# Redesigning a nanobody against a Bacillus YlbF family regulator

The target is a YlbF family regulator from Bacillus: MKALLEQGPALETIIRGSREYQLLRKLAAEINADPAARQLIEDFRSIHHLLQEKQIRGENLSPADIQKLQVLESGLMQNPKTASYLQAEEQIFQAIQELNMMLARPMDEIYSGV

The starting nanobody, numbered sequentially along its chain: EVQLVESGGGLVQPGGSLRLSCAASGFTFLLASMSWVRQAPGKGLEWIGRISVLSITSYNPSLKSLVTISRDNSKNTLYLQMNSLRAEDTATYYCAKEAIGGGLLGFGGGFDYWGQGTTVTVSS

Computed backbone of the complex, before any changes:
């Protein structure tokens, strides 16, 4: 297993040098310099955090909470900076998720053959 | 308790189409990112694609032309549309809930809950 772990730094370097990661860093800076875009991100994080806390406590979501989430979602998708940021972030995490599934294939093949 | 129940599998001819459904309960569906994953007999898991809380979709490049993922938050239901099916698409198809990670939309947490799967057989 040591040889597998030794590949980790190379994978980190590939992510840091990727077009998607560099774009994400550029967009993060542009959003931070744009008060309207920064506020959209902050408001979305706040409502998303609140709703997750309610879910953990077993509390119901109010219609007002849901409507606020939907308005912020629409704002994020209509702003070119935040929409592009979300797309870049997703591409990176999608690749990491695919890598995890690829690394698990040898074990999955054993389990499915039994 | 979290439950994911796939349906819509069955026998289909090569070149055919099929729409799978995943009924979700026990969590706030509109706050979750969801994925479809498949496993052919004797093979490992293959990720098909995902849909975020904002309905942004991402697909396995090898399957992108064959599949479409959608969600209906009012029905707590995830969908997989498959077209131009081939014998190699024979598999058990699972829906999976993504765990909350560190990204803005909760990316990076992996999968915390899986359905039991629905079987698709592509055969003449």
């Amino acid at each position: 297993m040591k040889a597998l772990l030794e590949q980790g730094p190379a994978l980190e370097t590939i992510i840091r040098g990727s077009r998607e990661y560099q774009l994400l860093r550029k967009l993060a800076a542009e959003i931070n310099a744009d008060p309207a875009a920064r506020q959209l991100i902050e408001d979305f994080r706040s409502i998303h955090h609140l709703l997750q806390e309610k879910q953990i406590r077993g509390e119901n979501l109010s219609p007002a909470d849901i409507q606020k989430l939907q308005v912020l979602e629409s704002g994020l998708m209509q702003n070119p900076k935040t929409a592009s940021y979300l797309q870049a972030e997703e591409q990176i995490f999608q690749a990491i998720q695919e890598l995890n599934m690829m690394l698990a294939r040898p074990m999955d093949e054993i389990y499915s053959g039994v | 308790e979290v439950q994911l129940v796939e349906s819509g599998g069955g026998l289909v001819q090569p070149g055919g189409s099929l729409r799978l459904s995943c009924a979700a309960s026990g969590f706030t569906f509109l706050l979750a990112s969801m994925s479809w994953v498949r496993q052919a007999p004797g093979k490992g898991l293959e990720w098909i694609g995902r849909i975020s809380v904002l309905s942004i979709t991402s697909y396995n490049p090898s399957l992108k032309s064959l599949v479409t993922i959608s969600r209906d938050n009012s029905k707590n239901t995830l969908y997989l549309q498959m077209n131009s099916l081939r014998a190699e698409d024979t598999a058990t198809y699972y829906c999976a809930k993504e765990a909350i990670g560190g990204g803005l939309l909760g990316f990076g947490g992996g999968f915390d809950y899986w359905g039991q799967g629905t079987t698709v057989t592509v055969s003449s």

All structures and binding outcomes described here are computed predictions, not measurements.

## Trial 1: L54→R/I100→K

Q: What happens when two hydrophobic binder residues become positively charged?

A: L54→R/I100→K ranks lower than the starting design. L54 rests against target E73 and M77, and I100 against target Q52. The variant has no reliable pose, so the cost of burying charge is only a possible explanation.

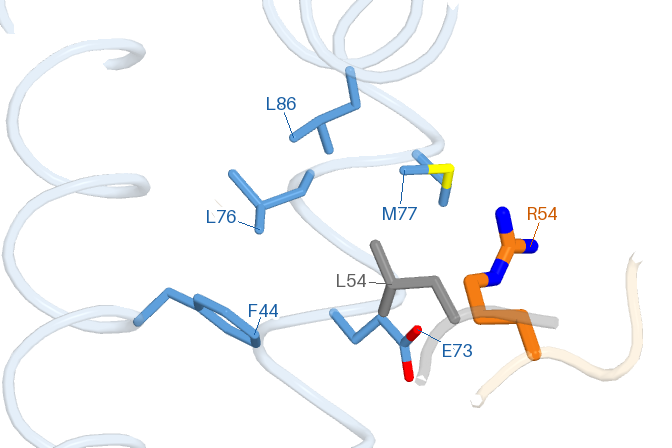
L54→R near target E73 and M77, with the old side chain gray, the new one orange and target residues blue. Only one of the repeated predictions is pictured each time, with dashes for its possible hydrogen bonds; a bond that most other predictions lack is treated as absent in the text.

## Trial 2: R50→K/F111→Y

Q: Do two conservative replacements matter?

A: R50→K/F111→Y ranks about level with the start, which stays the best design so far. Lysine preserves the salt bridge to target E90, and tyrosine still meets target Q97. K50 gains a hydrogen bond to target Q94 while binder Y59 loses one, perhaps an even trade.

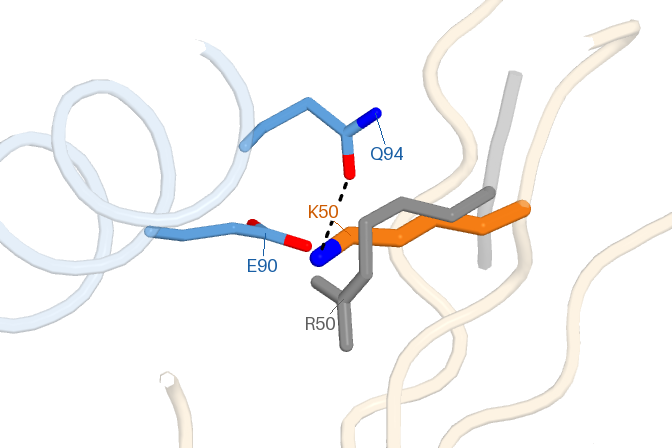
R50→K beside target E90 and Q94.

## Trial 3: T28→F/L105→S

Q: How about a ring in CDR1 and a hydroxyl in CDR3?

A: T28→F/L105→S ranks higher and becomes the best design so far. F28 keeps threonine's contacts with target Q55 and L61, adding K54, N60 and a backbone hydrogen bond to Q55. S105 exchanges leucine's packing against target F44 and L86 for hydrogen bonds to E89 and contact with F93. Either the broad ring or the new polar pairing could be responsible.

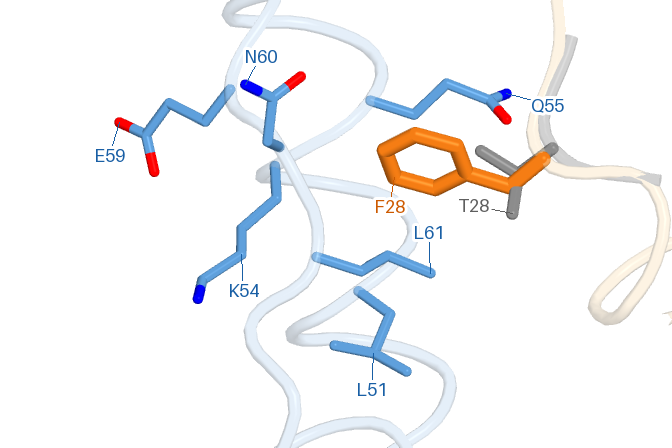
T28→F among target K54, Q55, N60 and L61.

## Trial 4: L54→R/Y59→F

Q: How does arginine at 54 fare with a different partner?

A: L54→R/Y59→F scores far below the best design so far and cannot be placed confidently. L54 nestles against target F44, E73, L76 and L86, while Y59 bonds to target Q94 through its backbone, as phenylalanine also could. Suspicion therefore falls on the charge entering a mostly oily patch.

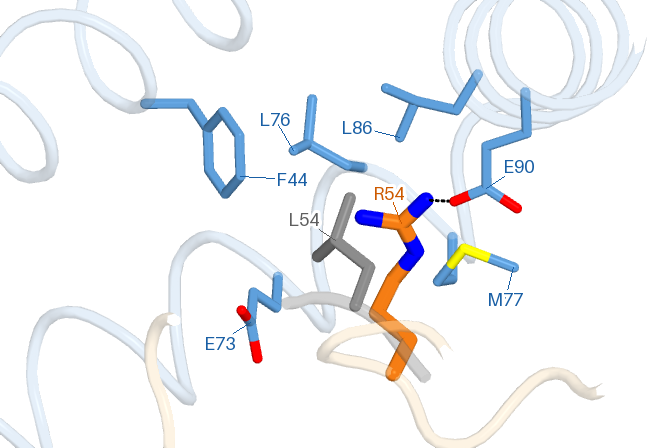
L54→R with target F44, E73, L76 and L86.

## Trial 5: F28→D/L104→I

Q: What do an acid at 28 and a leucine isomer at 104 do?

A: F28→D/L104→I is predicted to destabilize the complex greatly, and no dependable pose emerges. Aspartate removes the ring lying against target Q55 and L61. Isoleucine reshapes a side chain surrounded by target I41, F44, R45, Y85 and L86. This trial alone cannot separate the two.

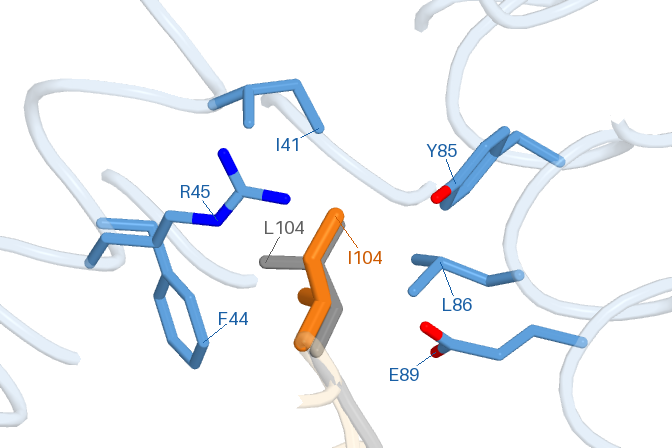
L104→I among target I41, F44, Y85 and L86.

## Trial 6: V53→I/S58→K

Q: How does CDR2 respond to longer side chains?

A: V53→I/S58→K ranks lower. Residue 53 shifts from target H48 to F44. Lysine still touches target Q94 but loses serine's hydrogen bond to E90 and forms no salt bridge in return, suggesting that reach matters as well as charge.

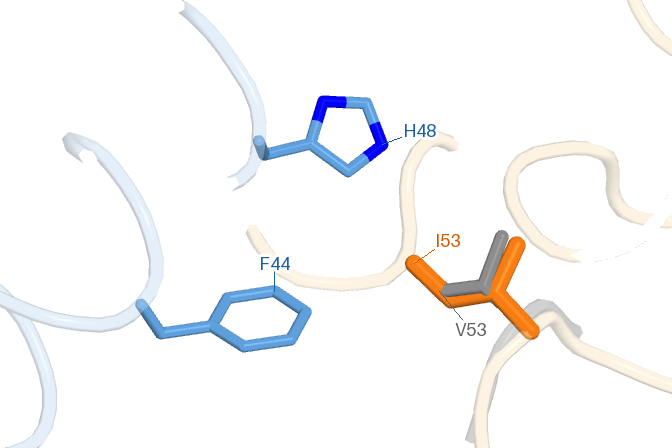
V53→I near target F44 and H48.

## Trial 7: L104→G/F107→L

Q: What if two CDR3 residues shrink?

A: With L104→G/F107→L, the design ranks far lower and its placement is uncertain. Glycine removes the side chain from the pocket around target F44, and leucine replaces the ring against target F93 and I96. Lost hydrophobic packing and a floppier loop are plausible causes.

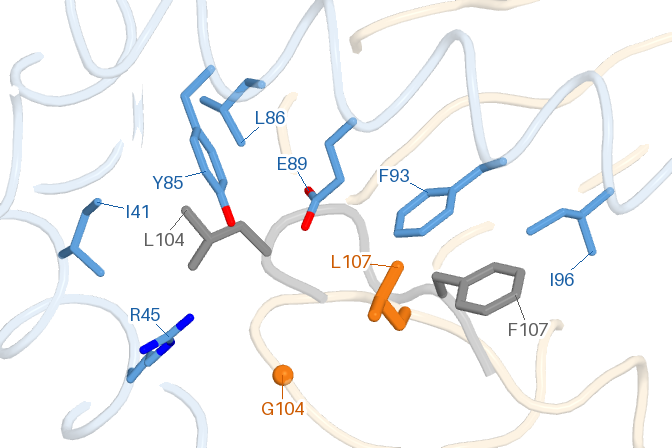
L104→G/F107→L laid onto the earlier design's pose, near target Y85, L86, F93 and I96.

## Trial 8: F28→T/L104→I

Q: What if threonine returns to 28 alongside isoleucine at 104?

A: F28→T/L104→I scores below the best design so far. I104 keeps leucine's contacts, whereas T28 loses target K54 and N60, which hints that the missing ring matters. The drop is smaller than in trial 5, which differs only at 28, so threonine is preferred to aspartate there.

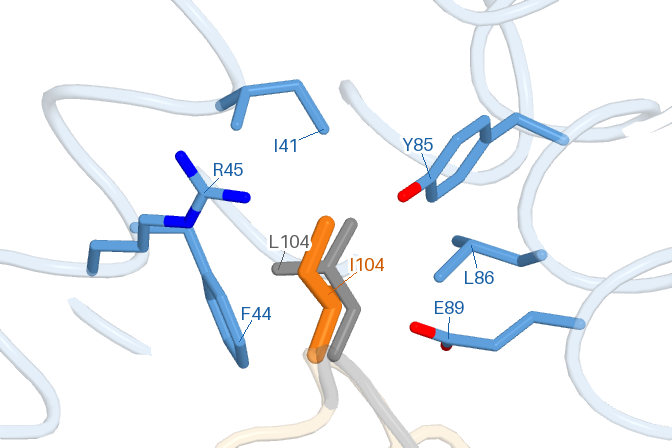
L104→I beside target F44, R45, Y85 and E89.

## Trial 9: S58→D/Y59→R

Q: What comes of neighboring opposite charges in CDR2?

A: S58→D/Y59→R ranks far lower, without a trustworthy pose. S58 hydrogen-bonds to target E90, so an aspartate there might repel that glutamate. Arginine could also disturb the backbone bond from 59 to target Q94.

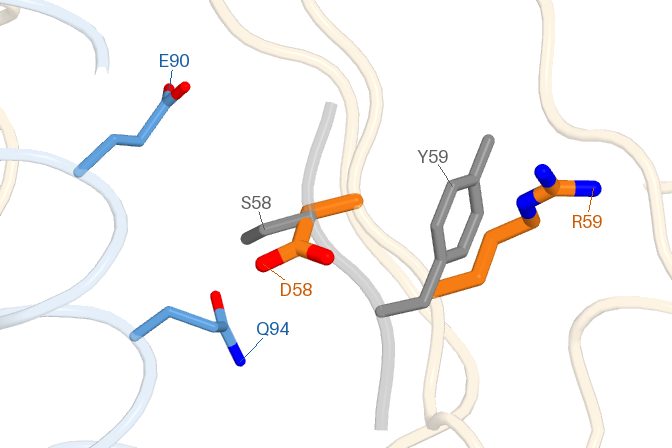
S58→D/Y59→R with target E90 and Q94.

## Trial 10: F27→A/Y59→Q

Q: What follows from replacing two aromatic rings?

A: F27→A/Y59→Q is predicted to destabilize the complex. Q59 retains the backbone bond to target Q94, and A27 touches target L61 where F27 only grazed Q55. However, binder F28 loses its hold on target K54 and Q55, so F27 may help position its neighbor.

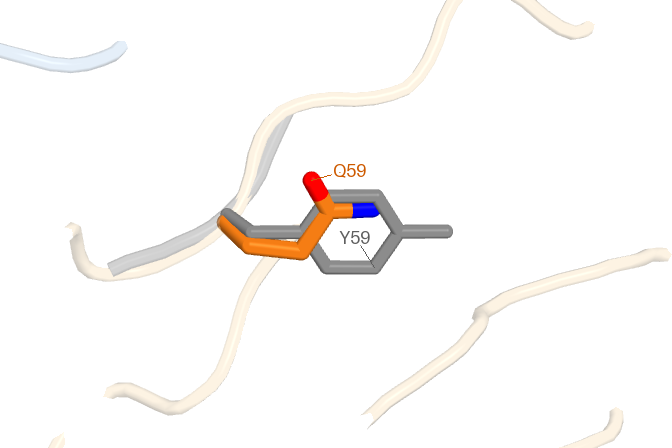
Y59→Q, with no target residue close enough to draw.

## Trial 11: L104→D/G109→Q

Q: How does a more polar CDR3 perform?

A: L104→D/G109→Q ranks lower. Aspartate gains a salt bridge to target R45 and a hydrogen bond to Y85, but gives up I41, F44 and L86 and sits near the negative E89. The polar gains apparently fail to cover those costs. Residue 109 makes no steady contact in either form.

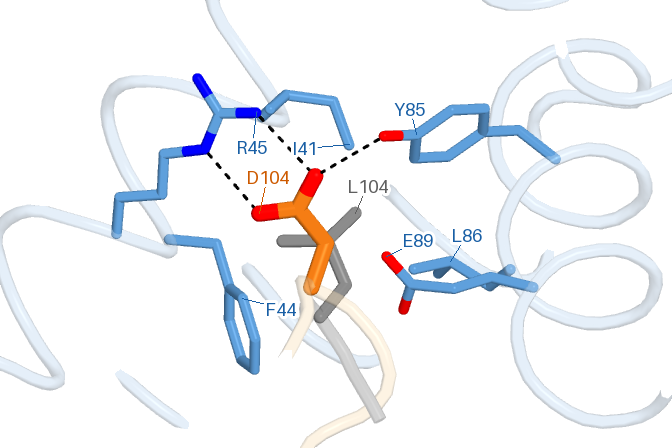
L104→D among target R45, Y85 and E89.

## Trial 12: F28→I/I100→V

Q: What about smaller residues that stay hydrophobic?

A: F28→I/I100→V scores below the best design so far. Valine keeps the contact with target Q52, while I28 holds target Q55 and L61 but misses K54 and N60. Binder F107 also loses target I96. Position 28 seems to need breadth as well as oiliness.

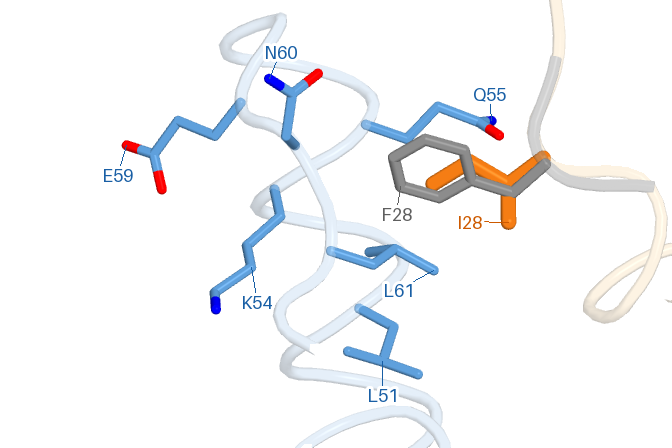
F28→I near target K54, Q55, N60 and L61.

## Trial 13: I56→Q/L104→P

Q: What is the effect of an amide at 56 and proline at 104?

A: I56→Q/L104→P is predicted to destabilize the complex severely, leaving the pose unresolved. Glutamine adds polarity where I56 lies against target M77, L86 and E90. Proline constrains the backbone and lacks an amide hydrogen, which may disrupt the bond from 104 to target E89.

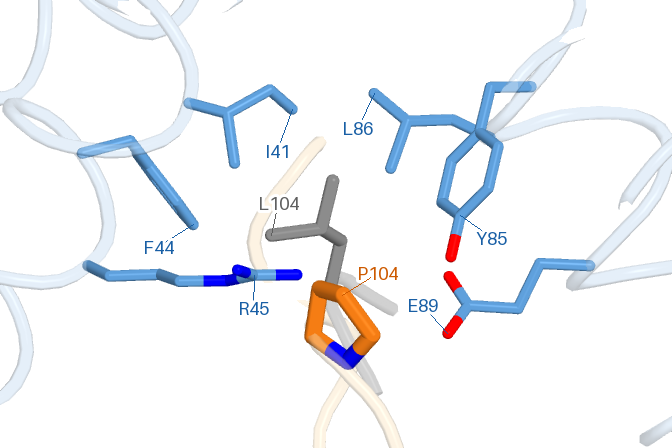
L104→P with target F44, L86 and E89.

## Trial 14: L104→Y/S105→P

Q: How do adjacent tyrosine and proline affect CDR3?

A: L104→Y/S105→P ranks lower. Tyrosine loses leucine's pocket contacts and merely brushes target E89, while proline loses serine's bonds to E89 and its contact with target F93. The ring may be too bulky, the proline may bend the loop away, or both.

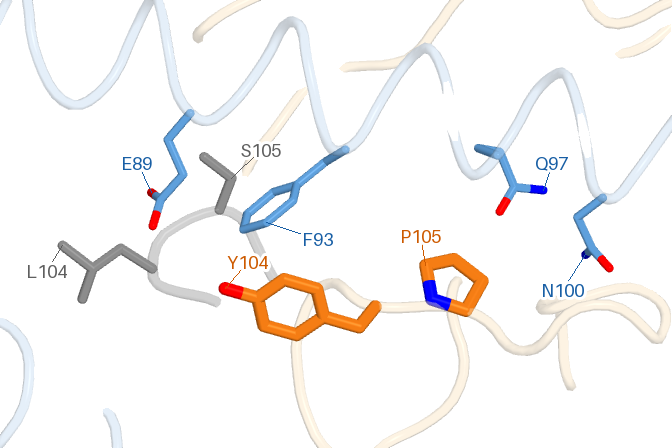
L104→Y/S105→P, with the old binder laid onto the new pose, near target E89, F93, Q97 and N100.

## Trial 15: L30→I/G102→I

Q: What does isoleucine do at both 30 and 102?

A: L30→I/G102→I scores above the best design so far and takes its place. I30 keeps target L61 and adds L69, and I102 reaches target F93 where glycine had no steady contact. Binder G109 gains a backbone bond to target N100. Together these seem to outweigh lost packing elsewhere, including against target Q52 and M101.

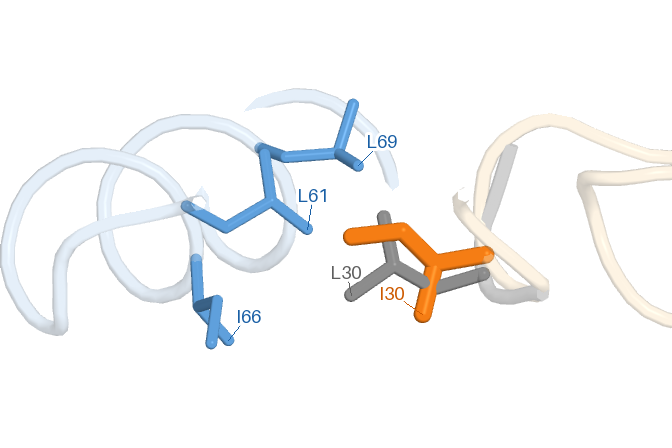
L30→I beside target L61, I66 and L69.

## Trial 16: L31→Y/L104→N

Q: What if two leucines give way to hydrogen-bonding side chains?

A: L31→Y/L104→N ranks far lower, with no convincing pose. Tyrosine may crowd L31's site against target H48, L51 and Q52, while asparagine probably suits the oily pocket around target F44 poorly.

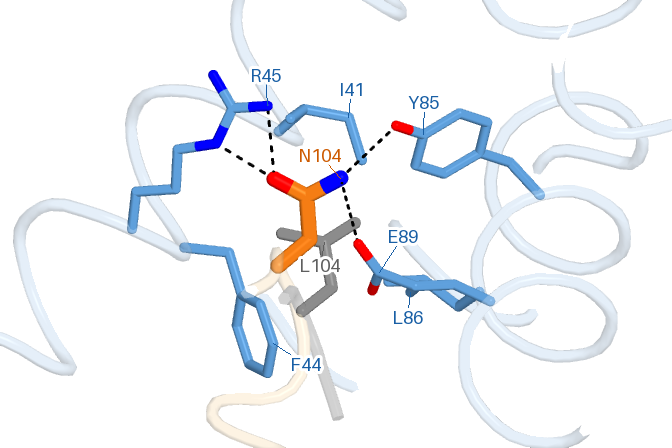
L104→N among target I41, F44, Y85 and L86.

## Trial 17: T57→S/L104→V

Q: What happens when two side chains each lose a carbon?

A: T57→S/L104→V is predicted to stabilize the complex, and both replacements are kept. Valine preserves leucine's packing against target I41, F44, Y85 and L86 and its backbone bond to E89. Residue 57 only skims target E90 either way, and binder S105 loses contact with target F93. The contacts do not explain the gain.

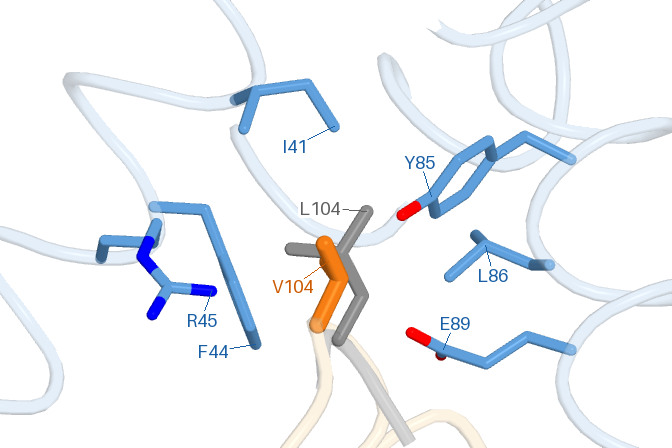
L104→V with target I41, F44, Y85, L86 and E89.

## The resulting design

The overall best carries T28→F/L30→I/T57→S/G102→I/L104→V/L105→S. It ranks far higher than the start, and its predicted interface is moderately confident.

Its sequence: EVQLVESGGGLVQPGGSLRLSCAASGFFFILASMSWVRQAPGKGLEWIGRISVLSISSYNPSLKSLVTISRDNSKNTLYLQMNSLRAEDTATYYCAKEAIGIGVSGFGGGFDYWGQGTTVTVSS

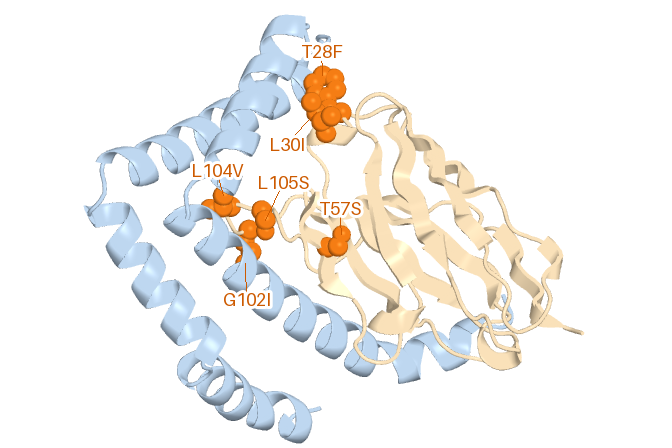
The whole final complex, with the target pale blue, the binder pale orange and side chains that differ from the start as orange spheres.

## What this target wants from a binder

Because replacements come in pairs, preferences at single positions are mostly inferred. In CDR1, the predictions favor a broad aromatic ring at 28 against target K54, Q55, N60 and L61, with aliphatic residues at 30 and 31. In CDR2, they favor hydrophobic residues at 54 and 56 near target L86, plus a positive charge at 50 and a small hydrogen-bonding residue at 58 for target E90.

In CDR3, they favor valine or leucine at 104 in the pocket around target F44, serine at 105 for target E89, and hydrophobic side chains at 102 and 107 against target F93. Framework W47 also packs along this helix, though it is never varied.

The predictions argue against charge at 28, 54 or 58, against removing the rings at 27, 28 or 107, against proline at 104 or 105, and against glycine, polar or bulky residues at 104.